Designing a minibinder for a Cro/CI family regulator

Let's begin with a tryptophan. It sits in a helix of our target, a Cro/CI family transcriptional regulator from Burkholderiaceae, in a site that mixes nonpolar and charged side chains. Facing it is a helical minibinder of 85 residues. Every structure and binding outcome here is computed, and none has been tested at the bench.

Here is the target: MEKNLSYDALIRAIEICRTQALLAAACGKKQPHVQKWLNSPKGVPGEYCPLIEAATGGLVTCEELRPDLARNWAILRSSAEKSHATPEFAGA

And here is the starting binder: MSDDDRRRRRREDRERLYRRLRRLEKEFERKGGPESSEERRSVFRWAKSLIRALIRSLEGERDPAQFRVAALWAAMLANFLRAND

Co-folded model of the target and the binder:
């Protein structure tokens, strides 16, 4: 099929990060992986959505990248609201 | 606190987070085994894949932003595991 469910969100994420290579680096990957996600029938693998969201400063969200996982995102987000990120990370 | 103390603390924190993620990975693998329902297996497989991606991000670039992302999602995954035990 021509467009997958992540395509438009992933294009916006690439634009925000400036290049496919920079977005890929934020995910611990290389540029060809991002091109593969654009062409994949399943879109962006769910495991990379949080890294893409963070790379865009929250402008492109997990919910936009993989809306089919909306319940999973909602559960994880409610857990974050109850369990604030640890202050143990020094230097932030 | 000296710069050396800060660097050592960051390394220790990263190692602690890495071990926590490895432990979470094993728990998701164990609890999502073949005797689980298909829905549970699918969700736990997805969560395990997310954990592996977070581990990979910590093993690669030593970017403080990636550490913060991994720490946040590790906490959420731990809560998810507890709620779905």
């Amino acid at each position: 099929m021509e467009k997958n469910l992540s395509y438009d969100a992933l294009i916006r994420a690439i634009e925000i990060c400036r290049t496919q290579a920079l977005l890929a680096a934020a995910c611990g990957k290389k540029q060809p992986h991002v091109q593969k996600w654009l062409n994949s029938p399943k879109g962006v693998p769910g495991e990379y959505c949080p890294l893409i969201e963070a790379a865009t400063g929250g402008l492109v969200t997990c919910e936009e990248l993989r809306p089919d996982l909306a319940r999973n995102w909602a559960i994880l987000r409610s857990s974050a609201e109850k369990s604030h990120a640890t202050p143990e990370f020094a230097g932030a | 606190m000296s710069d050396d103390d800060r660097r050592r603390r960051r390394r220790e924190d990263r190692e602690r987070l890495y071990r926590r993620l490895r432990r979470l990975e094993k728990e998701f693998e164990r609890k999502g085994g073949p005797e689980s329902s298909e829905e549970r297996r699918s969700v736990f497989r997805w969560a395990k894949s997310l954990i592996r991606a977070l581990i990979r991000s910590l093993e690669g670039e030593r970017d403080p932003a990636q550490f913060r992302v991994a720490a946040l999602w590790a906490a959420m995954l731990a809560n998810f595991l507890r709620a779905n035990d």

The binder presents its second and third helices to the site. Both chains happen to have a tryptophan at position 73, so I'll say whose I mean. Replacements are always in the binder, and each round builds on, and is compared with, the best design so far.

Round one makes R10A, L50I, W73Q and N79G. R10, in helix 1, has no lasting contact, while L50, in helix 2, rests on target E47 and P50. In helix 3, binder W73 meets target P50, C62, W73 and L76, and N79 meets target S79. The variant is predicted to lose a great deal of affinity. It finds no reliable placement, and we can't yet separate the causes.

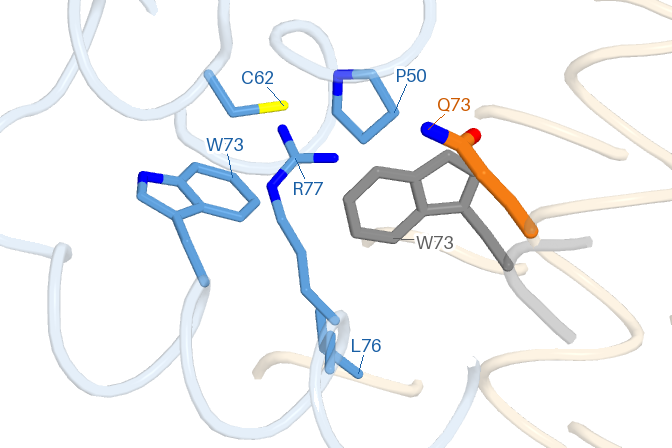
W73Q near target P50, C62, W73 and L76, with the old side chain gray, the new one orange and target residues blue. Here and below, any dashes link polar atoms that lie close in one sampled model; the discussion ignores those that don't recur across predictions.

Round two pairs R10F, away from the interface, with W73Q again, facing the target's tryptophan. Scoring the pair suggests much poorer predicted binding. Again no convincing complex emerges. Since R10 has no steady partner to lose, I suspect the missing ring: glutamine is smaller and polar, a poor cover for a nonpolar patch.

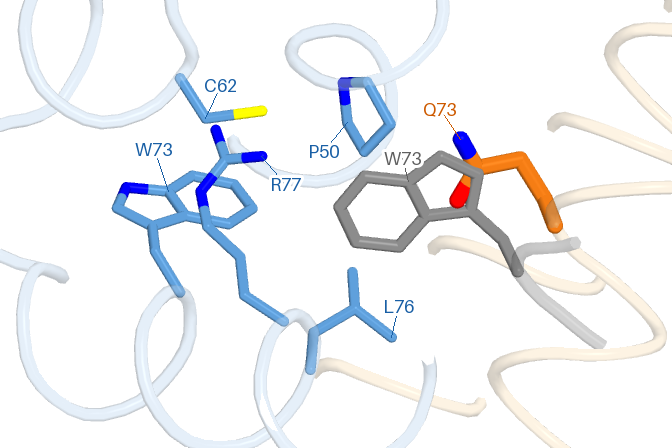
W73Q beside target P50, C62, W73, L76 and R77.

Round three tries S49G and A53D in helix 2, where both original residues touch target E47 and A53 also touches target Y48. Honestly, the modeled mutant looks like a step backward. Its position is uncertain. Aspartate may repel the target's glutamate, and glycine may loosen the helix.

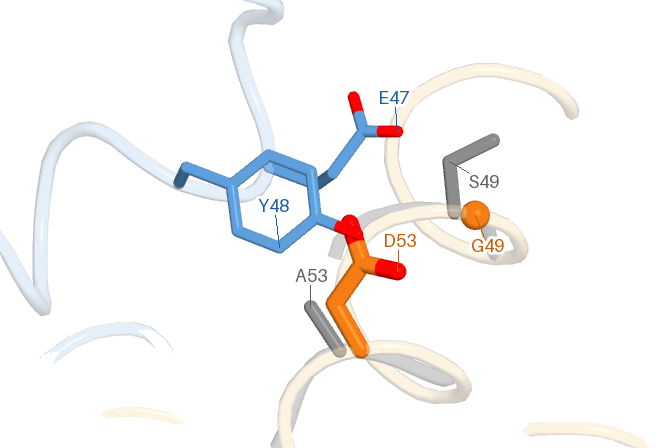
A53D and S49G, laid onto the earlier design's pose, near target E47 and Y48.

Round four brings S49A and N79G, whose original side chains lie against target E47 and S79, respectively. This variant is expected to gain affinity, and we keep both replacements. A49 stays on E47, while G79 just grazes target S79 and E81. The binder shifts, bringing its E39 onto target R71 and its V43 onto target N72 and L76, as its V69 leaves target L51. Alanine may steady the helix while glycine allows the resettling.

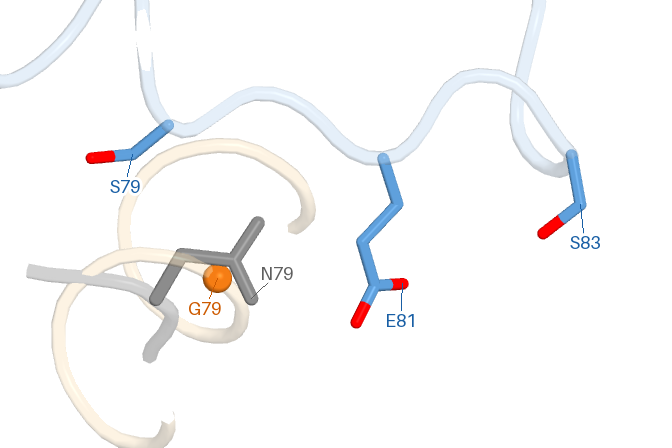
N79G alongside target S79, E81 and S83.

Round five makes L54N and R56A in helix 2. L54 only brushes target L51, and R56 has no regular partner. Scoring them suggests far weaker binding in the model, with no dependable docking. Those sparse contacts don't explain so large a loss, though the leucine might support the binder's own fold.

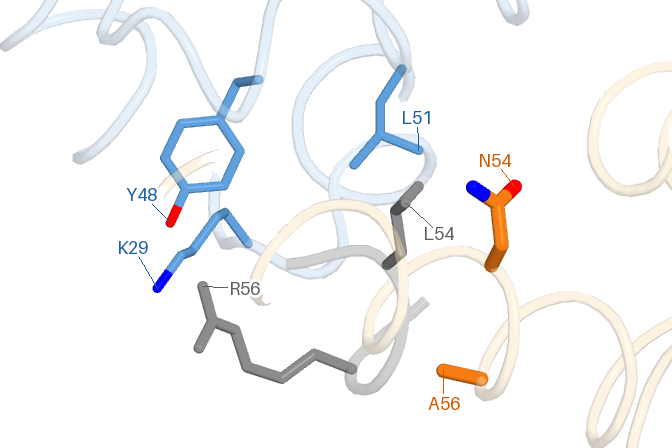
L54N and R56A with target K29, Y48 and L51.

Round six combines L50I with Q66V, A75P and M76A in helix 3. L50 sits on target E47 and P50, and Q66 hydrogen-bonds to the backbone of target A26. A75 touches target H84, and M76 spans target L76, R77 and A80. The prediction, honestly, looks like a setback. I50 adds target W73, but V66 loses the hydrogen bond, P75 only skims target S79 and A80, and A76 no longer reaches R77. Proline inside a helix is a natural suspect, as is the shortening at 76.

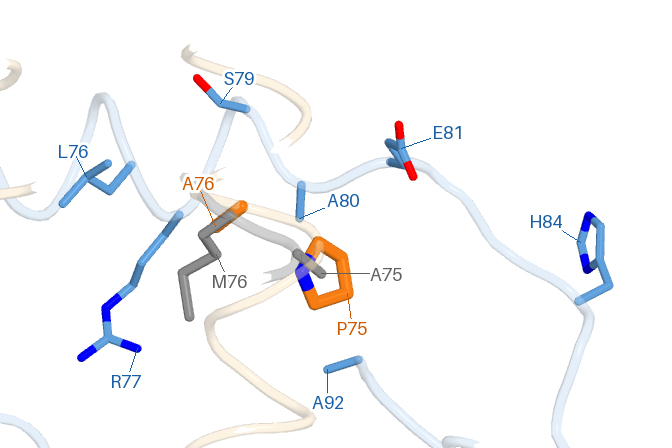
M76A and A75P near target L76, R77, S79, A80 and H84.

Round seven tries L54F and R68L. L54 lightly touches target L51, and R68, in helix 3, leans on target F89. The variant is predicted to lose much of its affinity, and it can't be placed with confidence. Phenylalanine may be too bulky here, or losing the arginine may matter.

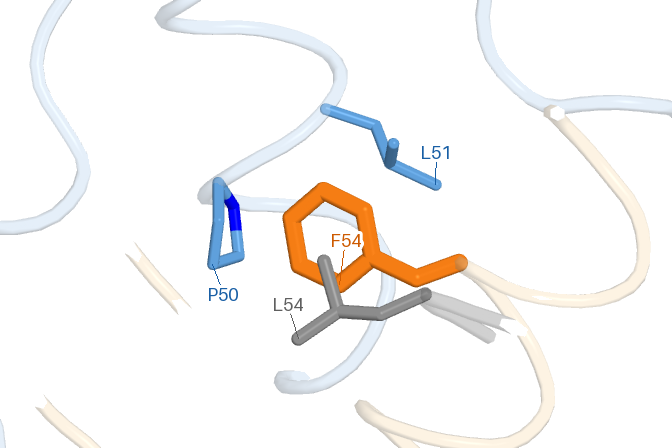
L54F next to target P50 and L51.

Round eight makes E61V, at a loop position without a steady contact, and M76R, where methionine lies along target L76, R77 and A80. Scoring suggests better predicted binding, so both carry forward. V61 brushes target A25. Binder R76 keeps L76 and R77, despite sitting near the latter's positive charge. Arginine's long stem may stand in for methionine, but the contacts don't really explain the gain.

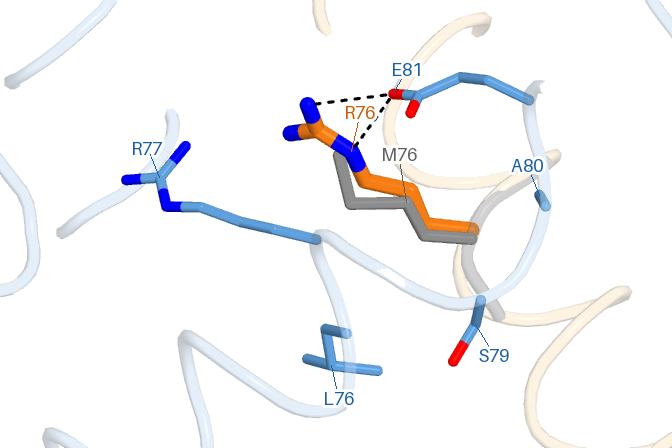
M76R among target L76, R77, S79, A80 and E81.

Round nine brings E39L, R40Y and A53N in helix 2, and V69A in helix 3. E39 touches target R71, R40 target I75, A53 target E47 and Y48, and V69 target A54. Honestly, this one looks like a step backward in the model. L39 adds I75, Y40 keeps it, and N53 hydrogen-bonds to the backbone of E47, but A69 scarcely reaches A54. Thinner packing there, or the loss of a negative charge near R71, could outweigh the additions.

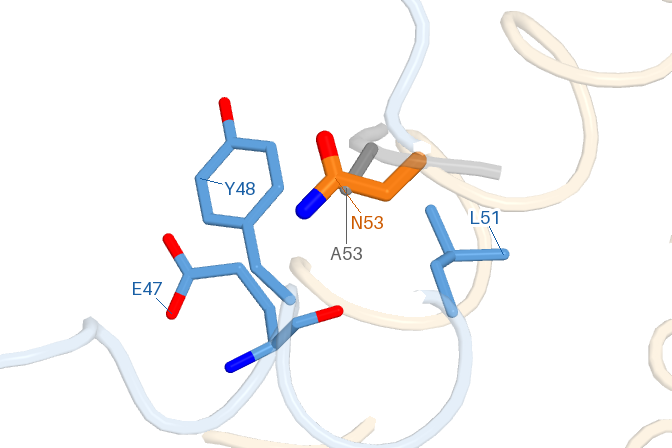
A53N with target E47, Y48 and L51.

Round ten is W46L alone, in helix 2, where the tryptophan now rests against target W73. The variant is predicted to gain affinity and becomes the best design so far. L46 contacts target G46, N72 and W73. Binder E39 forms a salt bridge with target R71, and both it and binder V43 reach target I75, although binder W73 loses target C62. Here the credit belongs to one replacement. The smaller side chain probably lets the helix seat more closely.

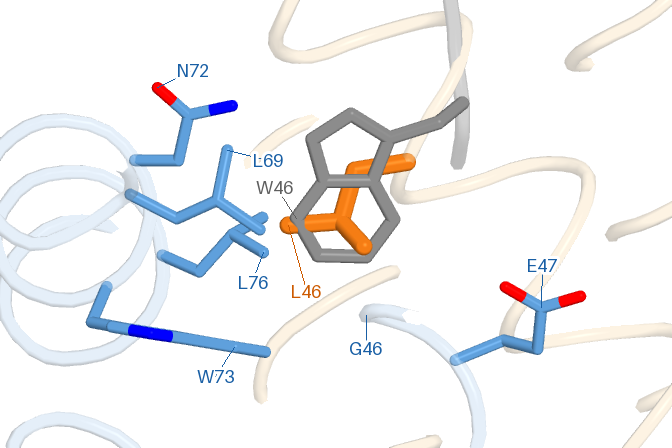
W46L amid target G46, E47, L69, N72, W73 and L76.

Round eleven makes E35G, in a loop residue with no lasting target contact. Scoring it suggests essentially unchanged binding in the model, and we leave it out. Glycine finds no partner either, so the position seems to matter little.

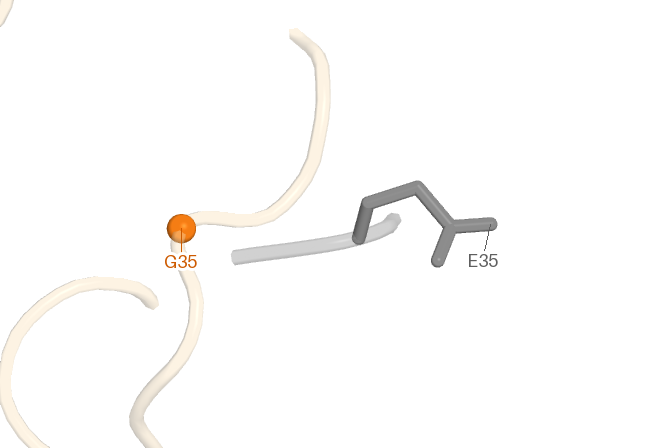
E35G, with the old binder laid onto the new pose and no target residue close enough to draw.

Round twelve makes L72A in helix 3, again at a residue with no lasting target contact. Honestly, predicted binding takes a step backward. Alanine makes no steady contact either, so the interface offers no explanation. Perhaps leucine braces the binder's helices.

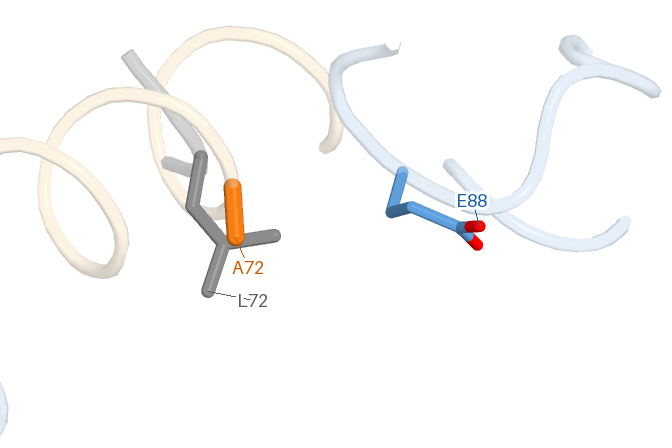
L72A with target E88.

Round thirteen combines V43L, S57A, D63T and Q66V. In helix 2, V43 meets target N72, I75 and L76, and S57 meets target L51. Loop residue D63 has no regular partner, and Q66 hydrogen-bonds to the target backbone at A25 and A26. The variant is expected to gain affinity, and all four stay. L43 keeps N72 and L76, A57 keeps L51, T63 remains free, and V66 gives up the hydrogen bonds. Meanwhile binder V69 gains target P50, and binder W73 regains target C62. Better nonpolar fit may repay the lost bonds, but no single replacement can claim it.

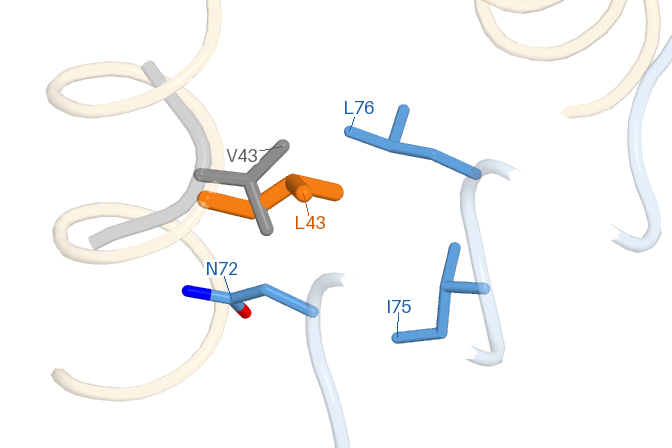
V43L beside target N72, I75 and L76.

Round fourteen tries D13L in helix 1 and A83K in helix 3, where neither original residue engages the target steadily. Scoring suggests about the same predicted binding, so neither is kept. L13 grazes target F89, and K83 hydrogen-bonds to the backbone of target S78. Such peripheral contacts may be worth little.

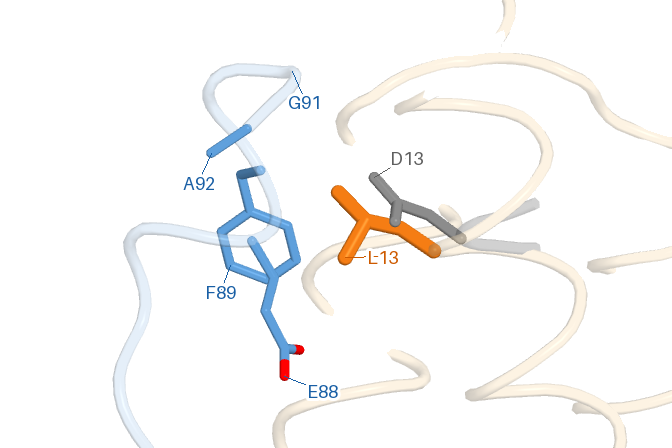
D13L near target E88, F89, G91 and A92.

Round fifteen pairs L50I, where leucine lies on target E47 and P50, with A83K, at that same unengaged alanine. Honestly, the modeled mutant looks like a wash, and we pass over it. K83 repeats its hydrogen bond, I50 adds target W73, and binder L46 adds target L69, but binder W73 loses target C62 and R77. The gains and losses may simply cancel.

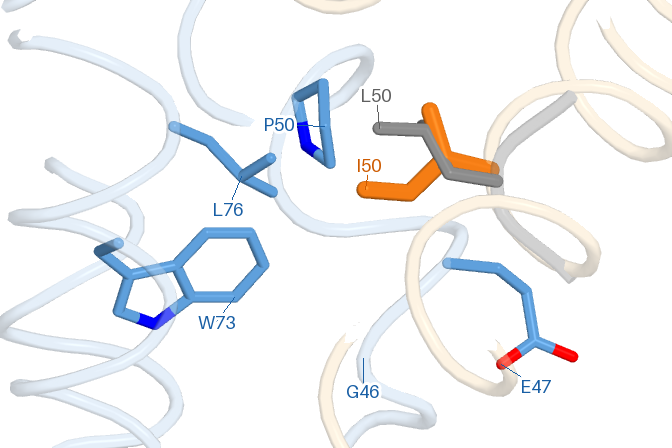
L50I with target G46, E47, P50, W73 and L76.

Round sixteen makes W73D and L77M in helix 3. Binder W73 nestles among target P50, C62, W73, L76 and R77, while L77 just reaches target L76. The variant is predicted to lose affinity heavily. D73 holds no steady contact, M77 lands on target E53, and the binder shifts, pulling its V69 and R76 away from nonpolar partners. As with glutamine earlier, losing the large ring is the likeliest cause, though neither replacement is tested alone.

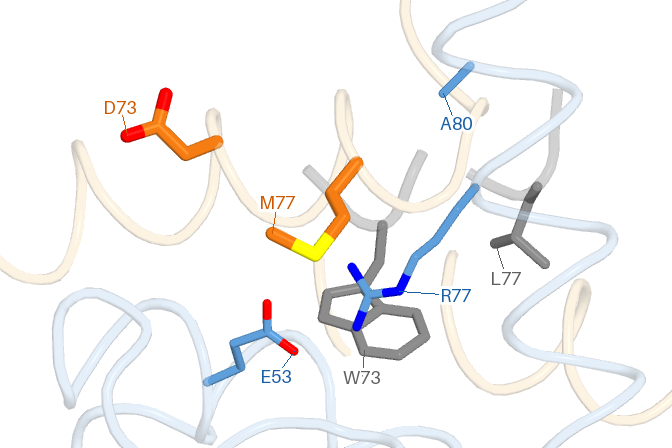
W73D and L77M, with the old binder laid onto the new pose, near target E53, R77 and A80.

The best design overall is therefore the one from round thirteen, carrying V43L, W46L, S49A, S57A, E61V, D63T, Q66V, M76R and N79G. Its interface is modeled with confidence, and it is predicted to bind far better than the start.

Here is its sequence: MSDDDRRRRRREDRERLYRRLRRLEKEFERKGGPESSEERRSLFRLAKALIRALIRALEGVRTPAVFRVAALWAARLAGFLRAND

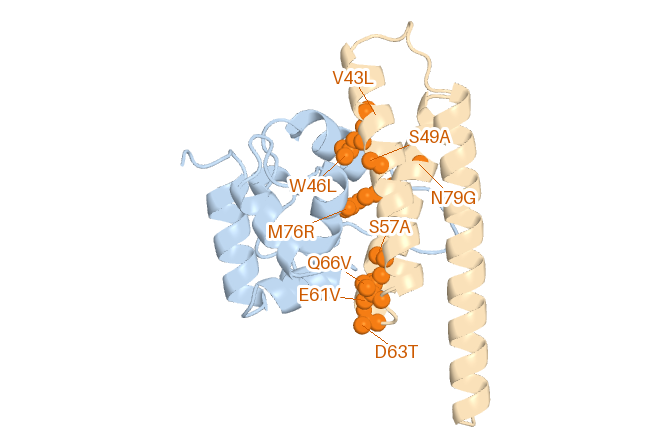
The whole final complex, with the target pale blue, the binder pale orange and side chains that differ from the start as orange spheres.

So what does this target want? The predictions favor a tryptophan at binder position 73, set against target P50, C62, W73 and L76. Along helix 2, they favor leucine over tryptophan at 46, with medium aliphatic side chains at 43, 50 and 54 and alanines at 49, 53 and 57, although that wider pattern rests on combined replacements. In helix 3, the favored design has valine at 69, a long side chain at 76, and F80 against target I75 and L76. Around that core, binder E39 pairs with target R71, and binder R20 and R82 pair with target E81.

The predictions argue against trimming binder L72 and, from grouped replacements, against small or polar residues at 73, aspartate or asparagine at 53, asparagine or phenylalanine at 54, and proline in helix 3. On this surface, they seem to favor a close nonpolar fit over an extra hydrogen bond.